# Side-chain requirements for a minibinder against a Pediococcus PTS EIIA protein

A lysine stands out on the target, a PTS EIIA type-4 domain-containing protein from Pediococcus. Projecting from a helix beside a glycine-rich loop, it offers a binder both a hydrocarbon stem to lean on and a charged tip to pair with.

Target sequence: MTKIKTIITGHGNFANGIKSSLLLLASLPENYYFVDFEESMSPDQLSETFEQILQPNEEFVFFTDLLGGTPFKEAAKLSVNNRKVEVVTGCNLGALLETIYNSYENVSDYANDLIKISKQGTQLLKLDSSPIQPEDNTEFDDGI

Starting minibinder, 63 residues: RTKADFRREFERLRAENPGYIGAQDVVRFFALNIVLSPEERMNLLNFLDEYEEEHADEPGMRV

This is the structural model for those sequences.
């Protein structure tokens, strides 16, 4: 059974930084690839690295650091006319950890789950200081 | 939309946001154009490649 491959990519040491954190927190499956866009690298060299990972008839999700950056644009070019390649931005450790052991039927379900989890994981911690409303015994006495 | 259409729209965005650097303009432009046909996607990507090359000396234009 071929799993959907994940390509984590970003500027500088972004991908290797994410890899370092994943290795600390989880057992990293073989279907994860980490590609940094480094200062010495051209966009064409980055694309060539992506193409070496991509295989015909396999499903891939690119998880890039920055919307509109070179890693995103090169991944987006590879996704044109290929429904088995999705591009997600805003790569974060939380979404990766929550999905790393999951199985998905198709690349669209995986990409959408990465988005959903990313949104759930980005929160402002709030202290609920609202006064307790005067209790209507009916509502709370129903045993909640 | 063609490359010429995207250039016109992008240049309008930049004129309306004169304090932004190139990277911020690119990010915002993609946020406004996240749903594109396959042809439009290639036209936008090709336009941006050309624009970034034309403005290679602008700080923050290459993202």
């Amino acid at each position: 059974m071929t799993k959907i491959k994940t390509i984590i990519t970003g500027h500088g040491n972004f991908a290797n930084g994410i890899k370092s954190s994943l290795l600390l927190l989880a057992s990293l499956p073989e279907n994860y690839y980490f590609v940094d866009f480094e200062e010495s690298m051209s966009p064409d060299q980055l694309s060539e690295t992506f193409e070496q990972i991509l295989q015909p008839n396999e499903e891939f999700v690119f998880f890039t650091d920055l919307l509109g950056g070179t890693p995103f644009k090169e991944a987006a070019k590879l996704s044109v006319n290929n429904r088995k390649v999705e591009v997600v931005t805003g790569c974060n450790l939380g979404a990766l950890l929550e999905t790393i052991y999951n199985s998905y039927e198709n690349v669209s379900d995986y990409a959408n789950d990465l988005i959903k989890i990313s949104k759930q994981g980005t929160q402002l911690l709030k202290l609920d200081s609202s006064p307790i409303q005067p209790e209507d015994n009916t509502e709370f006495d129903d045993g909640i | 939309r063609t490359k010429a259409d995207f250039r016109r729209e992008f240049e309008r965005l930049r004129a309306e946001n004169p304090g932004y650097i190139g990277a911020q303009d690119v990010v915002r432009f993609f946020a406004l154009n996240i749903v594109l046909s396959p042809e439009e996607r290639m036209n936008l990507l090709n336009f941006l490649d050309e624009y970034e090359e034309e403005h290679a000396d602008e700080p923050g234009m290459r993202v």

This lysine, target K73, meets F30 and L45 of the starting binder and forms a salt bridge with its E52. Binder helix 2 lays V26, V27 and F30 against target loop residues L66 to G68. Helix 3 follows the target helix as far as V80, and the binder's terminal V63 reaches target H11 and G69.

All structures and binding effects described here are computed, not measured. Each mutant is compared with the template, the best design up to that point, and every replacement is in the binder.

## 1. A31V+R41K+M42A

For A31V+R41K+M42A, predicted binding shows a loss relative to the template. In helix 3, R41 hydrogen-bonds to target S79 and joins M42 against target V80, whereas K41 and A42 only graze V80. Position 31 remains marginal to target L67. Thinner coverage of V80 may explain the loss, although the replacements are not separated.

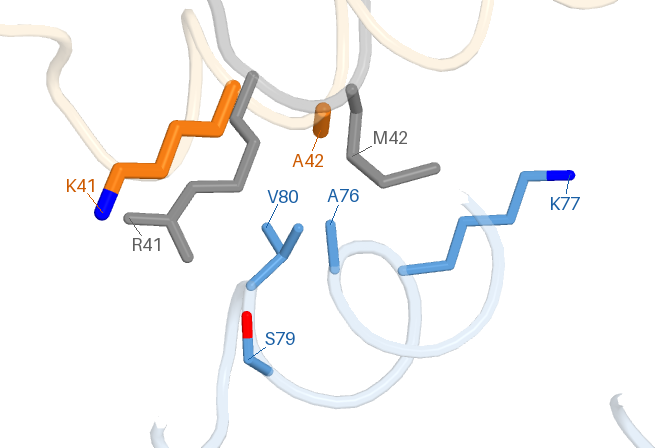
R41K and M42A near target S79 and V80, with old side chains in gray, new ones in orange and target residues in blue. In every panel, a dashed line is a polar contact in that particular model; only those that persist from model to model count as bonds in the text.

## 2. M42R

M42R behaves in the model as a compromised binder. Methionine rests its flexible, nonpolar chain on target V80, while arginine merely brushes V80 and N81. In this template, arginine apparently fails to make up the lost hydrophobic contact.

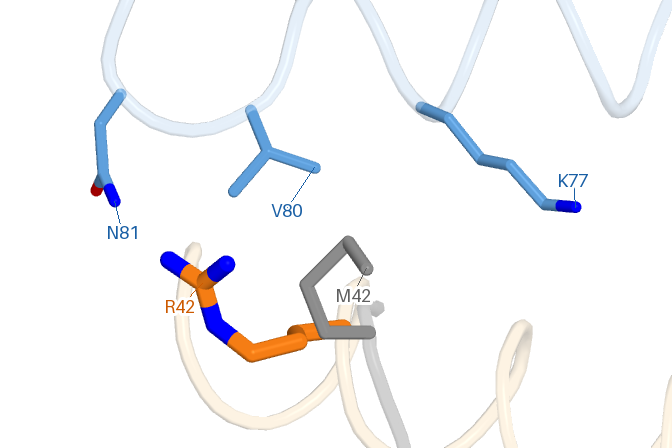
M42R beside target K77, V80 and N81.

## 3. R41Q+M42K+E52P

The model indicates that R41Q+M42K+E52P greatly weakens the interface. The original residues engage target S79, V80 and K73, but the mutant cannot be placed reliably. Proline lacks the amide hydrogen a helix needs, so distortion of helix 3 may compound the removal of these side chains.

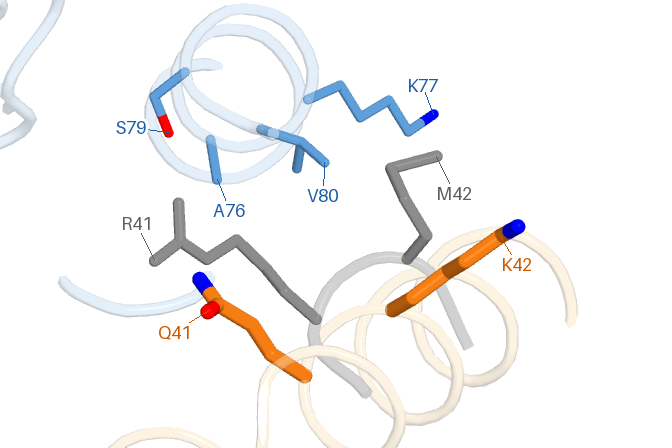
R41Q and M42K near target S79 and V80.

## 4. M42F

With M42F, computed binding falls below that of the template. Phenylalanine scarcely reaches target V80, where methionine sits snugly, and a new backbone hydrogen bond between binder V63 and target T70 does not compensate. Hydrophobicity alone seems insufficient, perhaps because a rigid ring adapts poorly here.

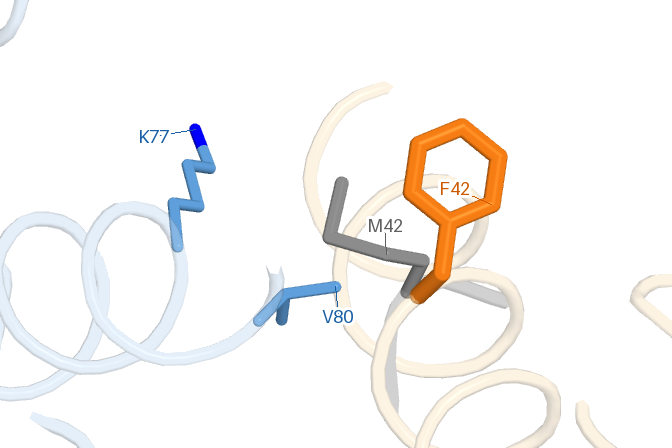
M42F beside target K77 and V80.

## 5. E52Q

E52Q is predicted to bind about as well as the template, which is retained. The salt bridge from helix 3 to target K73 becomes a hydrogen bond, and binder D49 picks up a salt bridge to that lysine. K73 thus keeps polar partners, which may explain the tolerance.

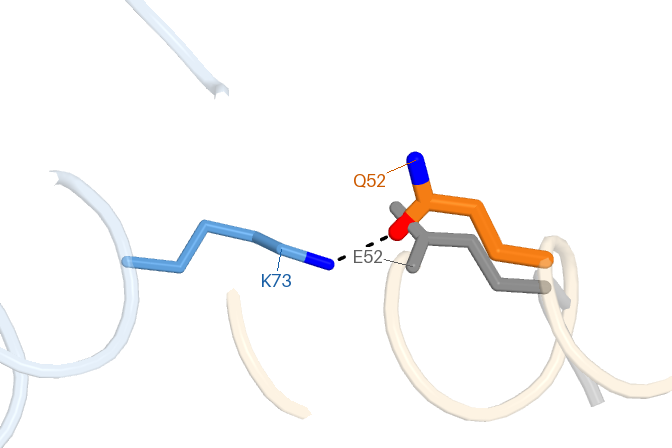
E52Q with target K73.

## 6. L45I

According to the model, L45I leaves the interface about as strong as before, and it is not adopted. Both isomers lie against target K73, A76 and K77. Elsewhere, binder R41 leaves target V80, while binder D49 pairs with target K73 and V63 gains a backbone hydrogen bond to target T70. The patch appears to accept either branching pattern.

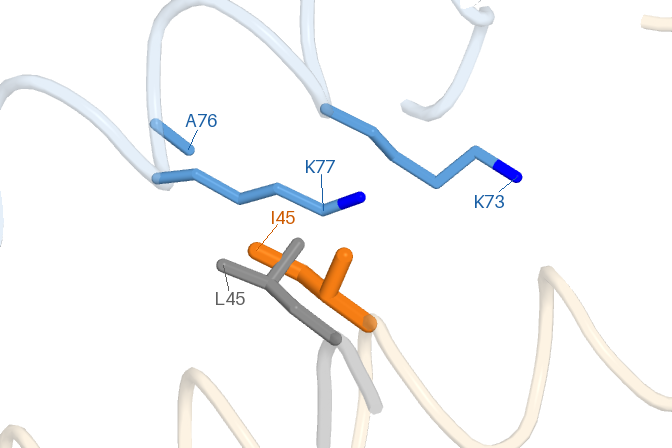
L45I with target K73, A76 and K77.

## 7. V27T+R28E+M42R

For V27T+R28E+M42R, predicted binding shows a gain, and this mutant becomes the template. In helix 2, V27 leans on target L66; T27 instead lies against L67 and hydrogen-bonds to its backbone. Position 28 has no stable target contact before or after, R42 maintains packing against target V80, and binder V63 gains backbone hydrogen bonding to target T70.

Threonine is an attractive explanation, since it adds a hydroxyl to a valine-like shape and loops often expose backbone groups. It is not tested alone, however. Because M42R by itself is unfavorable, arginine either benefits from its new context or is carried by the other replacements.

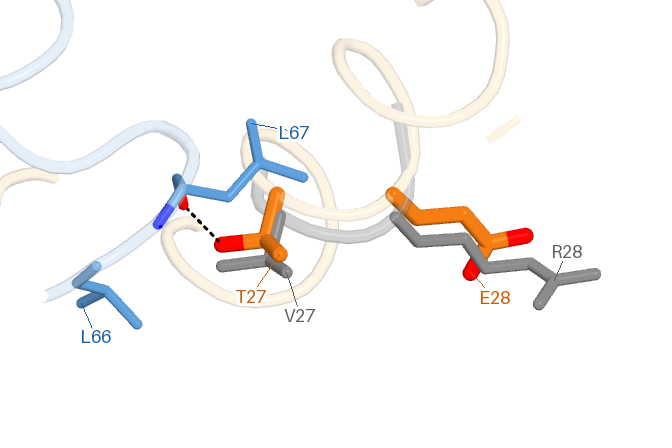
V27T and R28E with target L66 and L67.

## 8. T27D+F30L+V63Q

T27D+F30L+V63Q is modelled as a severely compromised binder. No dependable complex emerges. The replacements alter the T27 contact with target L67, the F30 ring set among target L67, G68, F72 and K73, and the terminus bonded to target H11 and T70. Burying a carboxylate or shrinking the ring could each be costly.

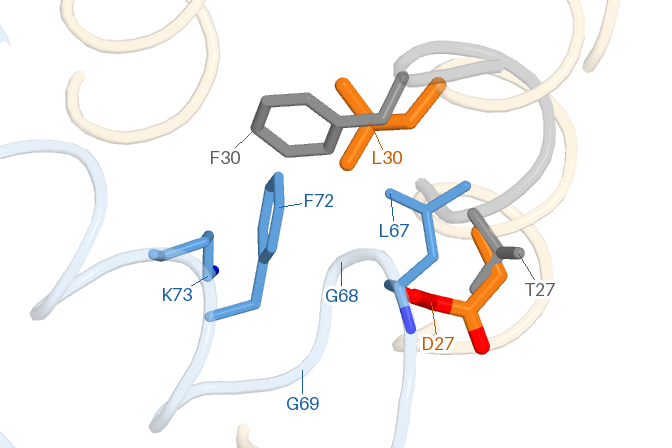
F30L and T27D with target L67, G68, F72 and K73.

## 9. E52Q

On the current template, the model finds that E52Q leaves binding essentially unchanged, so E52 stays. Glutamine again exchanges the salt bridge to target K73 for a hydrogen bond. Binder R42 gains a hydrogen bond to target N81, while L45 loses its packing against K73. Agreement across both backgrounds suggests that the charge at position 52 is dispensable.

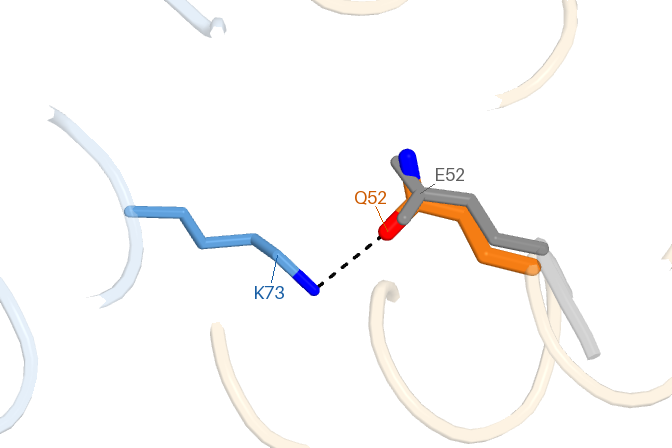
E52Q beside target K73.

## 10. T27I

With T27I, computed binding suffers a large loss. Isoleucine has no hydroxyl to offer the backbone of target L67, and the mutant finds no convincing placement. Since valine is accommodated in the starting design, extra bulk against the loop probably matters in addition to the missing hydrogen bond.

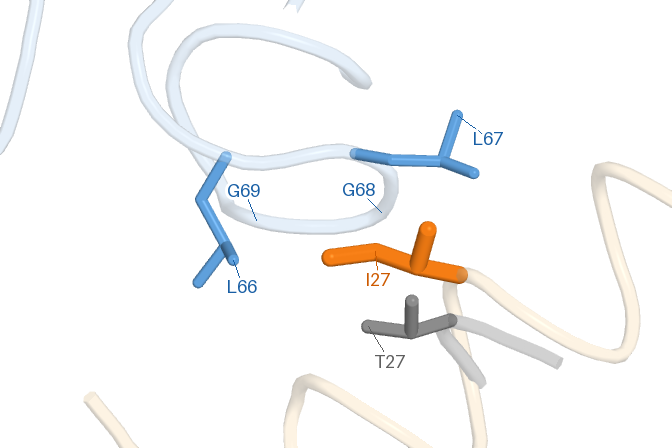
T27I laid onto the earlier design's pose, with target L66 through G69.

## 11. I34L+D49M

I34L+D49M is predicted to be a much poorer binder. In the template, loop residue I34 only skims target L67, while D49 in helix 3 forms a salt bridge with target K77 despite lying near the like charge of E74. The mutant's binding geometry is uncertain. Losing the salt bridge may outweigh any relief of repulsion, though I34L could contribute.

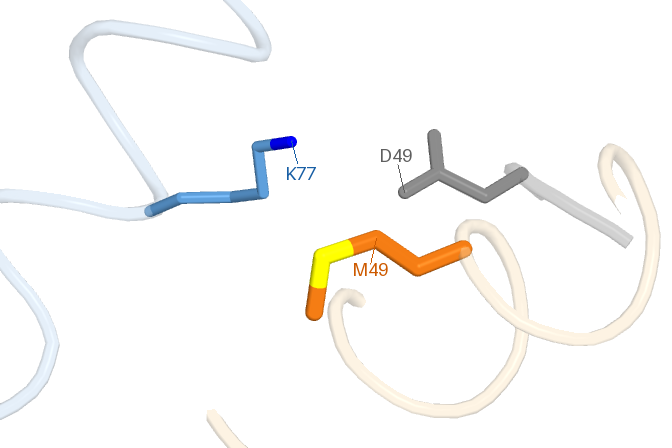
D49M with target K77.

## 12. L45G+D49F

The model indicates that L45G+D49F sharply weakens the interface. Glycine removes the side chain covering target K73, A76 and K77 and tends to destabilize helices, while phenylalanine cannot form a salt bridge with K77. Without a trustworthy structure of the complex, either explanation remains possible.

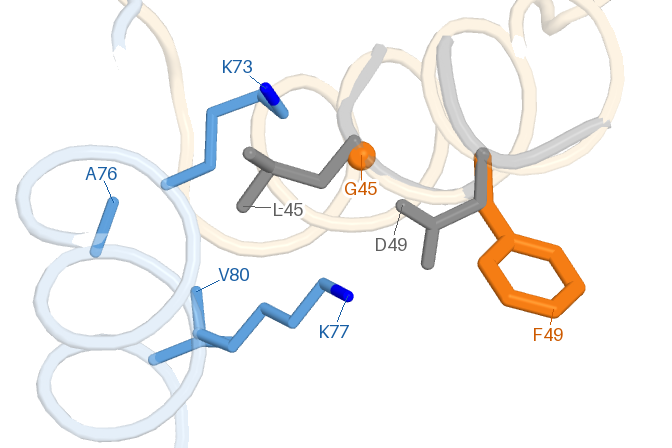
L45G and D49F laid onto the earlier design's pose, with target K73, A76, K77 and V80.

## 13. V26L

For V26L, predicted binding drops far below the template. V26 in helix 2 sits against target G68, whose lack of a side chain lets the binder approach the backbone closely. The leucine mutant cannot be positioned with confidence, suggesting that there is no room for a longer side chain.

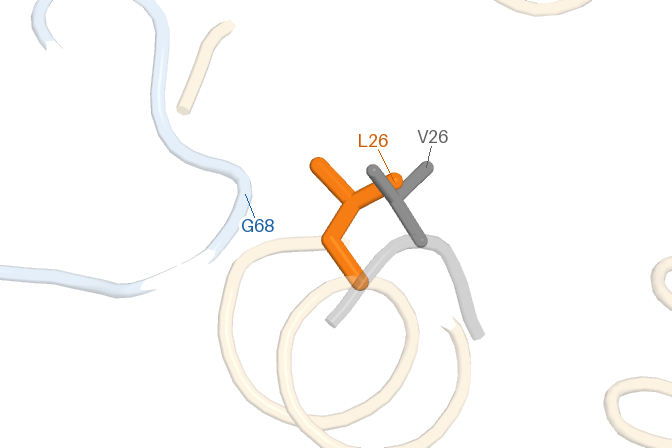
V26L with target G68.

## 14. F30V+I34V+R62K

F30V+I34V+R62K behaves computationally as a heavily impaired binder. V30 still reaches target L67 and F72 but gives up the ring's contacts with G68 and K73. The faint contacts of binder I34 with target L67, and of binder R62 with target P43 and T70, also lapse. Reduced packing at position 30 is the likeliest cause, though it is not isolated.

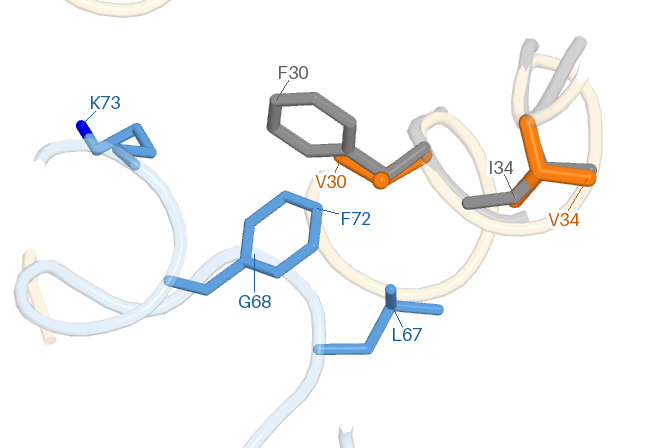
F30V and I34V with target L67, G68, F72 and K73.

## 15. L45R

In the model, L45R weakens the interface severely. Leucine occupies a patch formed by target A76 and the flanking K73 and K77, and the mutant has no reliable bound arrangement. Arginine would bring a long, positively charged side chain between these lysines, plausibly causing both crowding and repulsion.

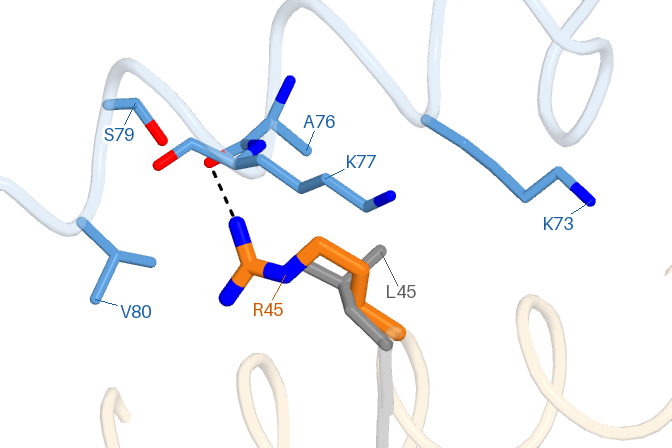
L45R with target K73, A76, K77, S79 and V80.

## 16. I21T+L48M

With I21T+L48M, computed binding improves, and both replacements enter the template. In helix 3, L48 hardly reaches target K73, whereas M48 settles against it; binder V63 meanwhile loses its backbone-to-backbone bond with target T70. Methionine's reach may suit the lysine stem. Loop position 21 makes no lasting target contact in either form, but an indirect effect cannot be excluded.

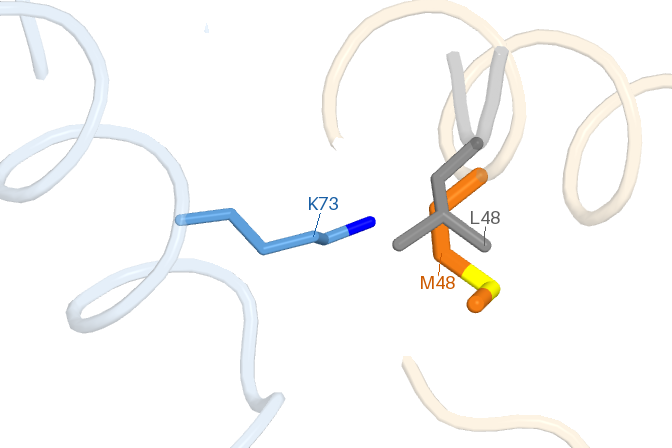
L48M with target K73.

## 17. L45H+V63I

L45H+V63I is expected to be a far weaker binder. H45 keeps target K73 but loses A76 and K77, and binder M48 comes away from K73. At the terminus, I63 rests on target G68 and G69 and bonds backbone to backbone with T70, but no longer bonds to H11. A polar, flat histidine probably covers the leucine patch poorly, although V63I may share responsibility.

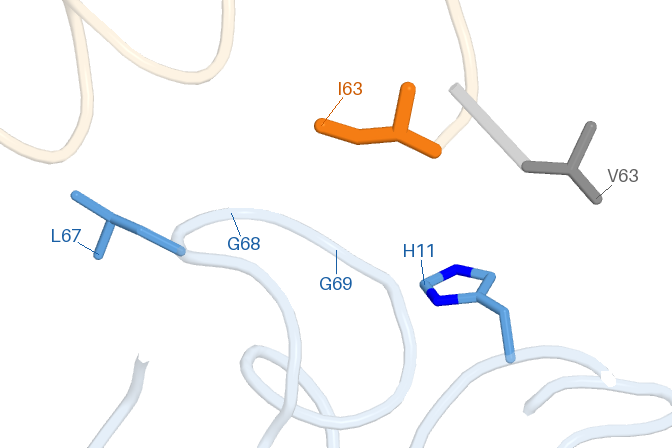
V63I with target H11, L67, G68 and G69, the old binder laid onto the new pose.

## 18. V63T

The model finds that V63T strengthens the interface, and the replacement is carried forward. V63 hydrogen-bonds to target H11 and T70 through its backbone alone. T63 keeps the H11 bond, lies against target G69, and engages T70 through both backbone and side chain. The gain comes despite the loss of binder M48 packing and a D49 salt bridge, both with target K73. A hydroxyl on a valine-sized residue appears to suit this partly polar spot.

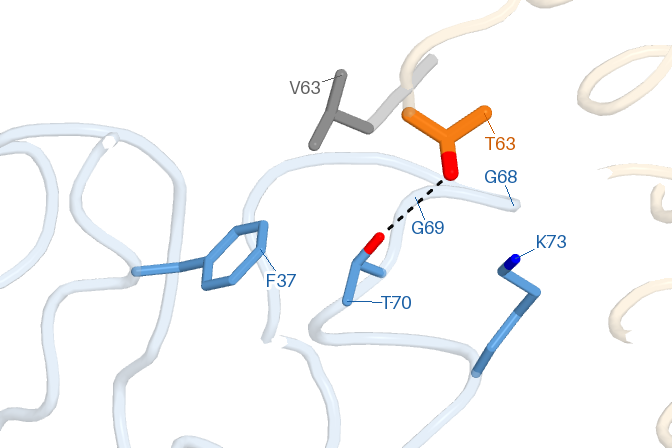
V63T with target F37, G68, G69, T70 and K73.

## 19. F30L+L45V

For F30L+L45V, predicted binding shows a large loss, and the template stands. F30 and L45 together cover the target from L67 to K77, meeting at K73, and the mutant yields no credible complex. Shrinking both probably leaves the center of the interface underpacked, though their shares cannot be assigned.

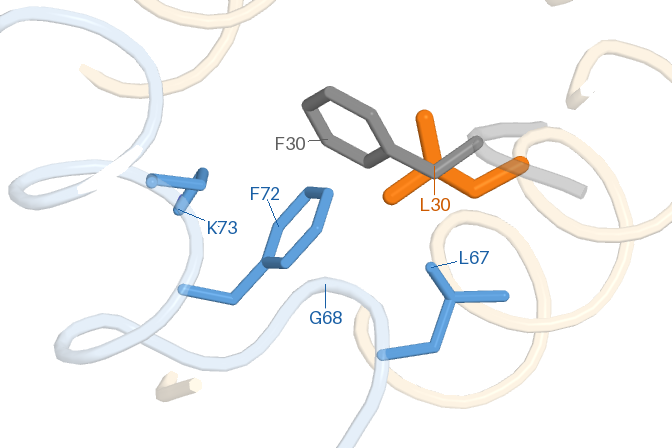
F30L with target L67, G68, F72 and K73.

## What the target asks of a binder

The best design overall is mutant 18, which carries I21T+V27T+R28E+M42R+L48M+V63T. It is predicted to bind far better than the starting design, and its interface is modelled with confidence.

Final sequence: RTKADFRREFERLRAENPGYTGAQDVTEFFALNIVLSPEERRNLLNFMDEYEEEHADEPGMRT

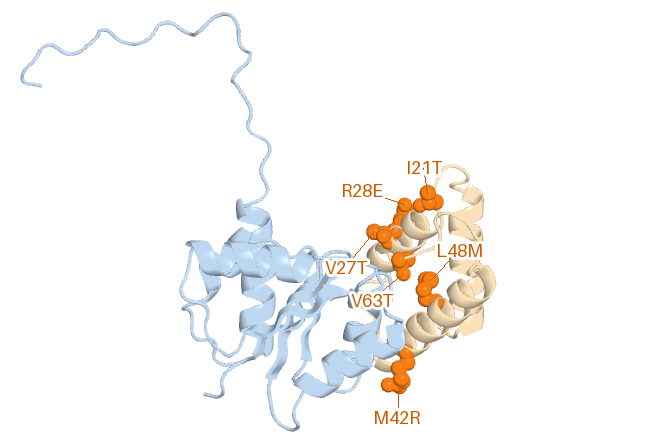
The final complex, with the target in pale blue, the binder in pale orange and side chains that differ from the start as orange spheres.

The predictions favor a nonpolar center around target K73. This means an aromatic ring at binder position 30, spanning the target's loop and helix, and leucine or isoleucine at position 45, over target A76 and the lysine stems. Arginine at 45 fares badly, as do all the combinations that shrink either residue or introduce H45.

Along the glycine-rich loop, they favor compact, beta-branched residues: valine at 26 against target G68, and threonine at 27 and 63, where hydroxyls can bond to the target's L67 backbone and to T70. The evidence is most direct for T63, which improves the design on its own. Larger residues are best avoided at 26 and 27.

Along binder helix 3, the favored designs keep R41 and a long, flexible residue at 42 against target V80, with arginine succeeding at 42 only alongside other replacements. They also keep D49 paired with target K77, although its removal is never tested alone. Methionine at 48 is compatible, but its lysine contact does not persist. Position 52 accepts either glutamate or glutamine as a polar partner for target K73, while proline is best kept out of this helix.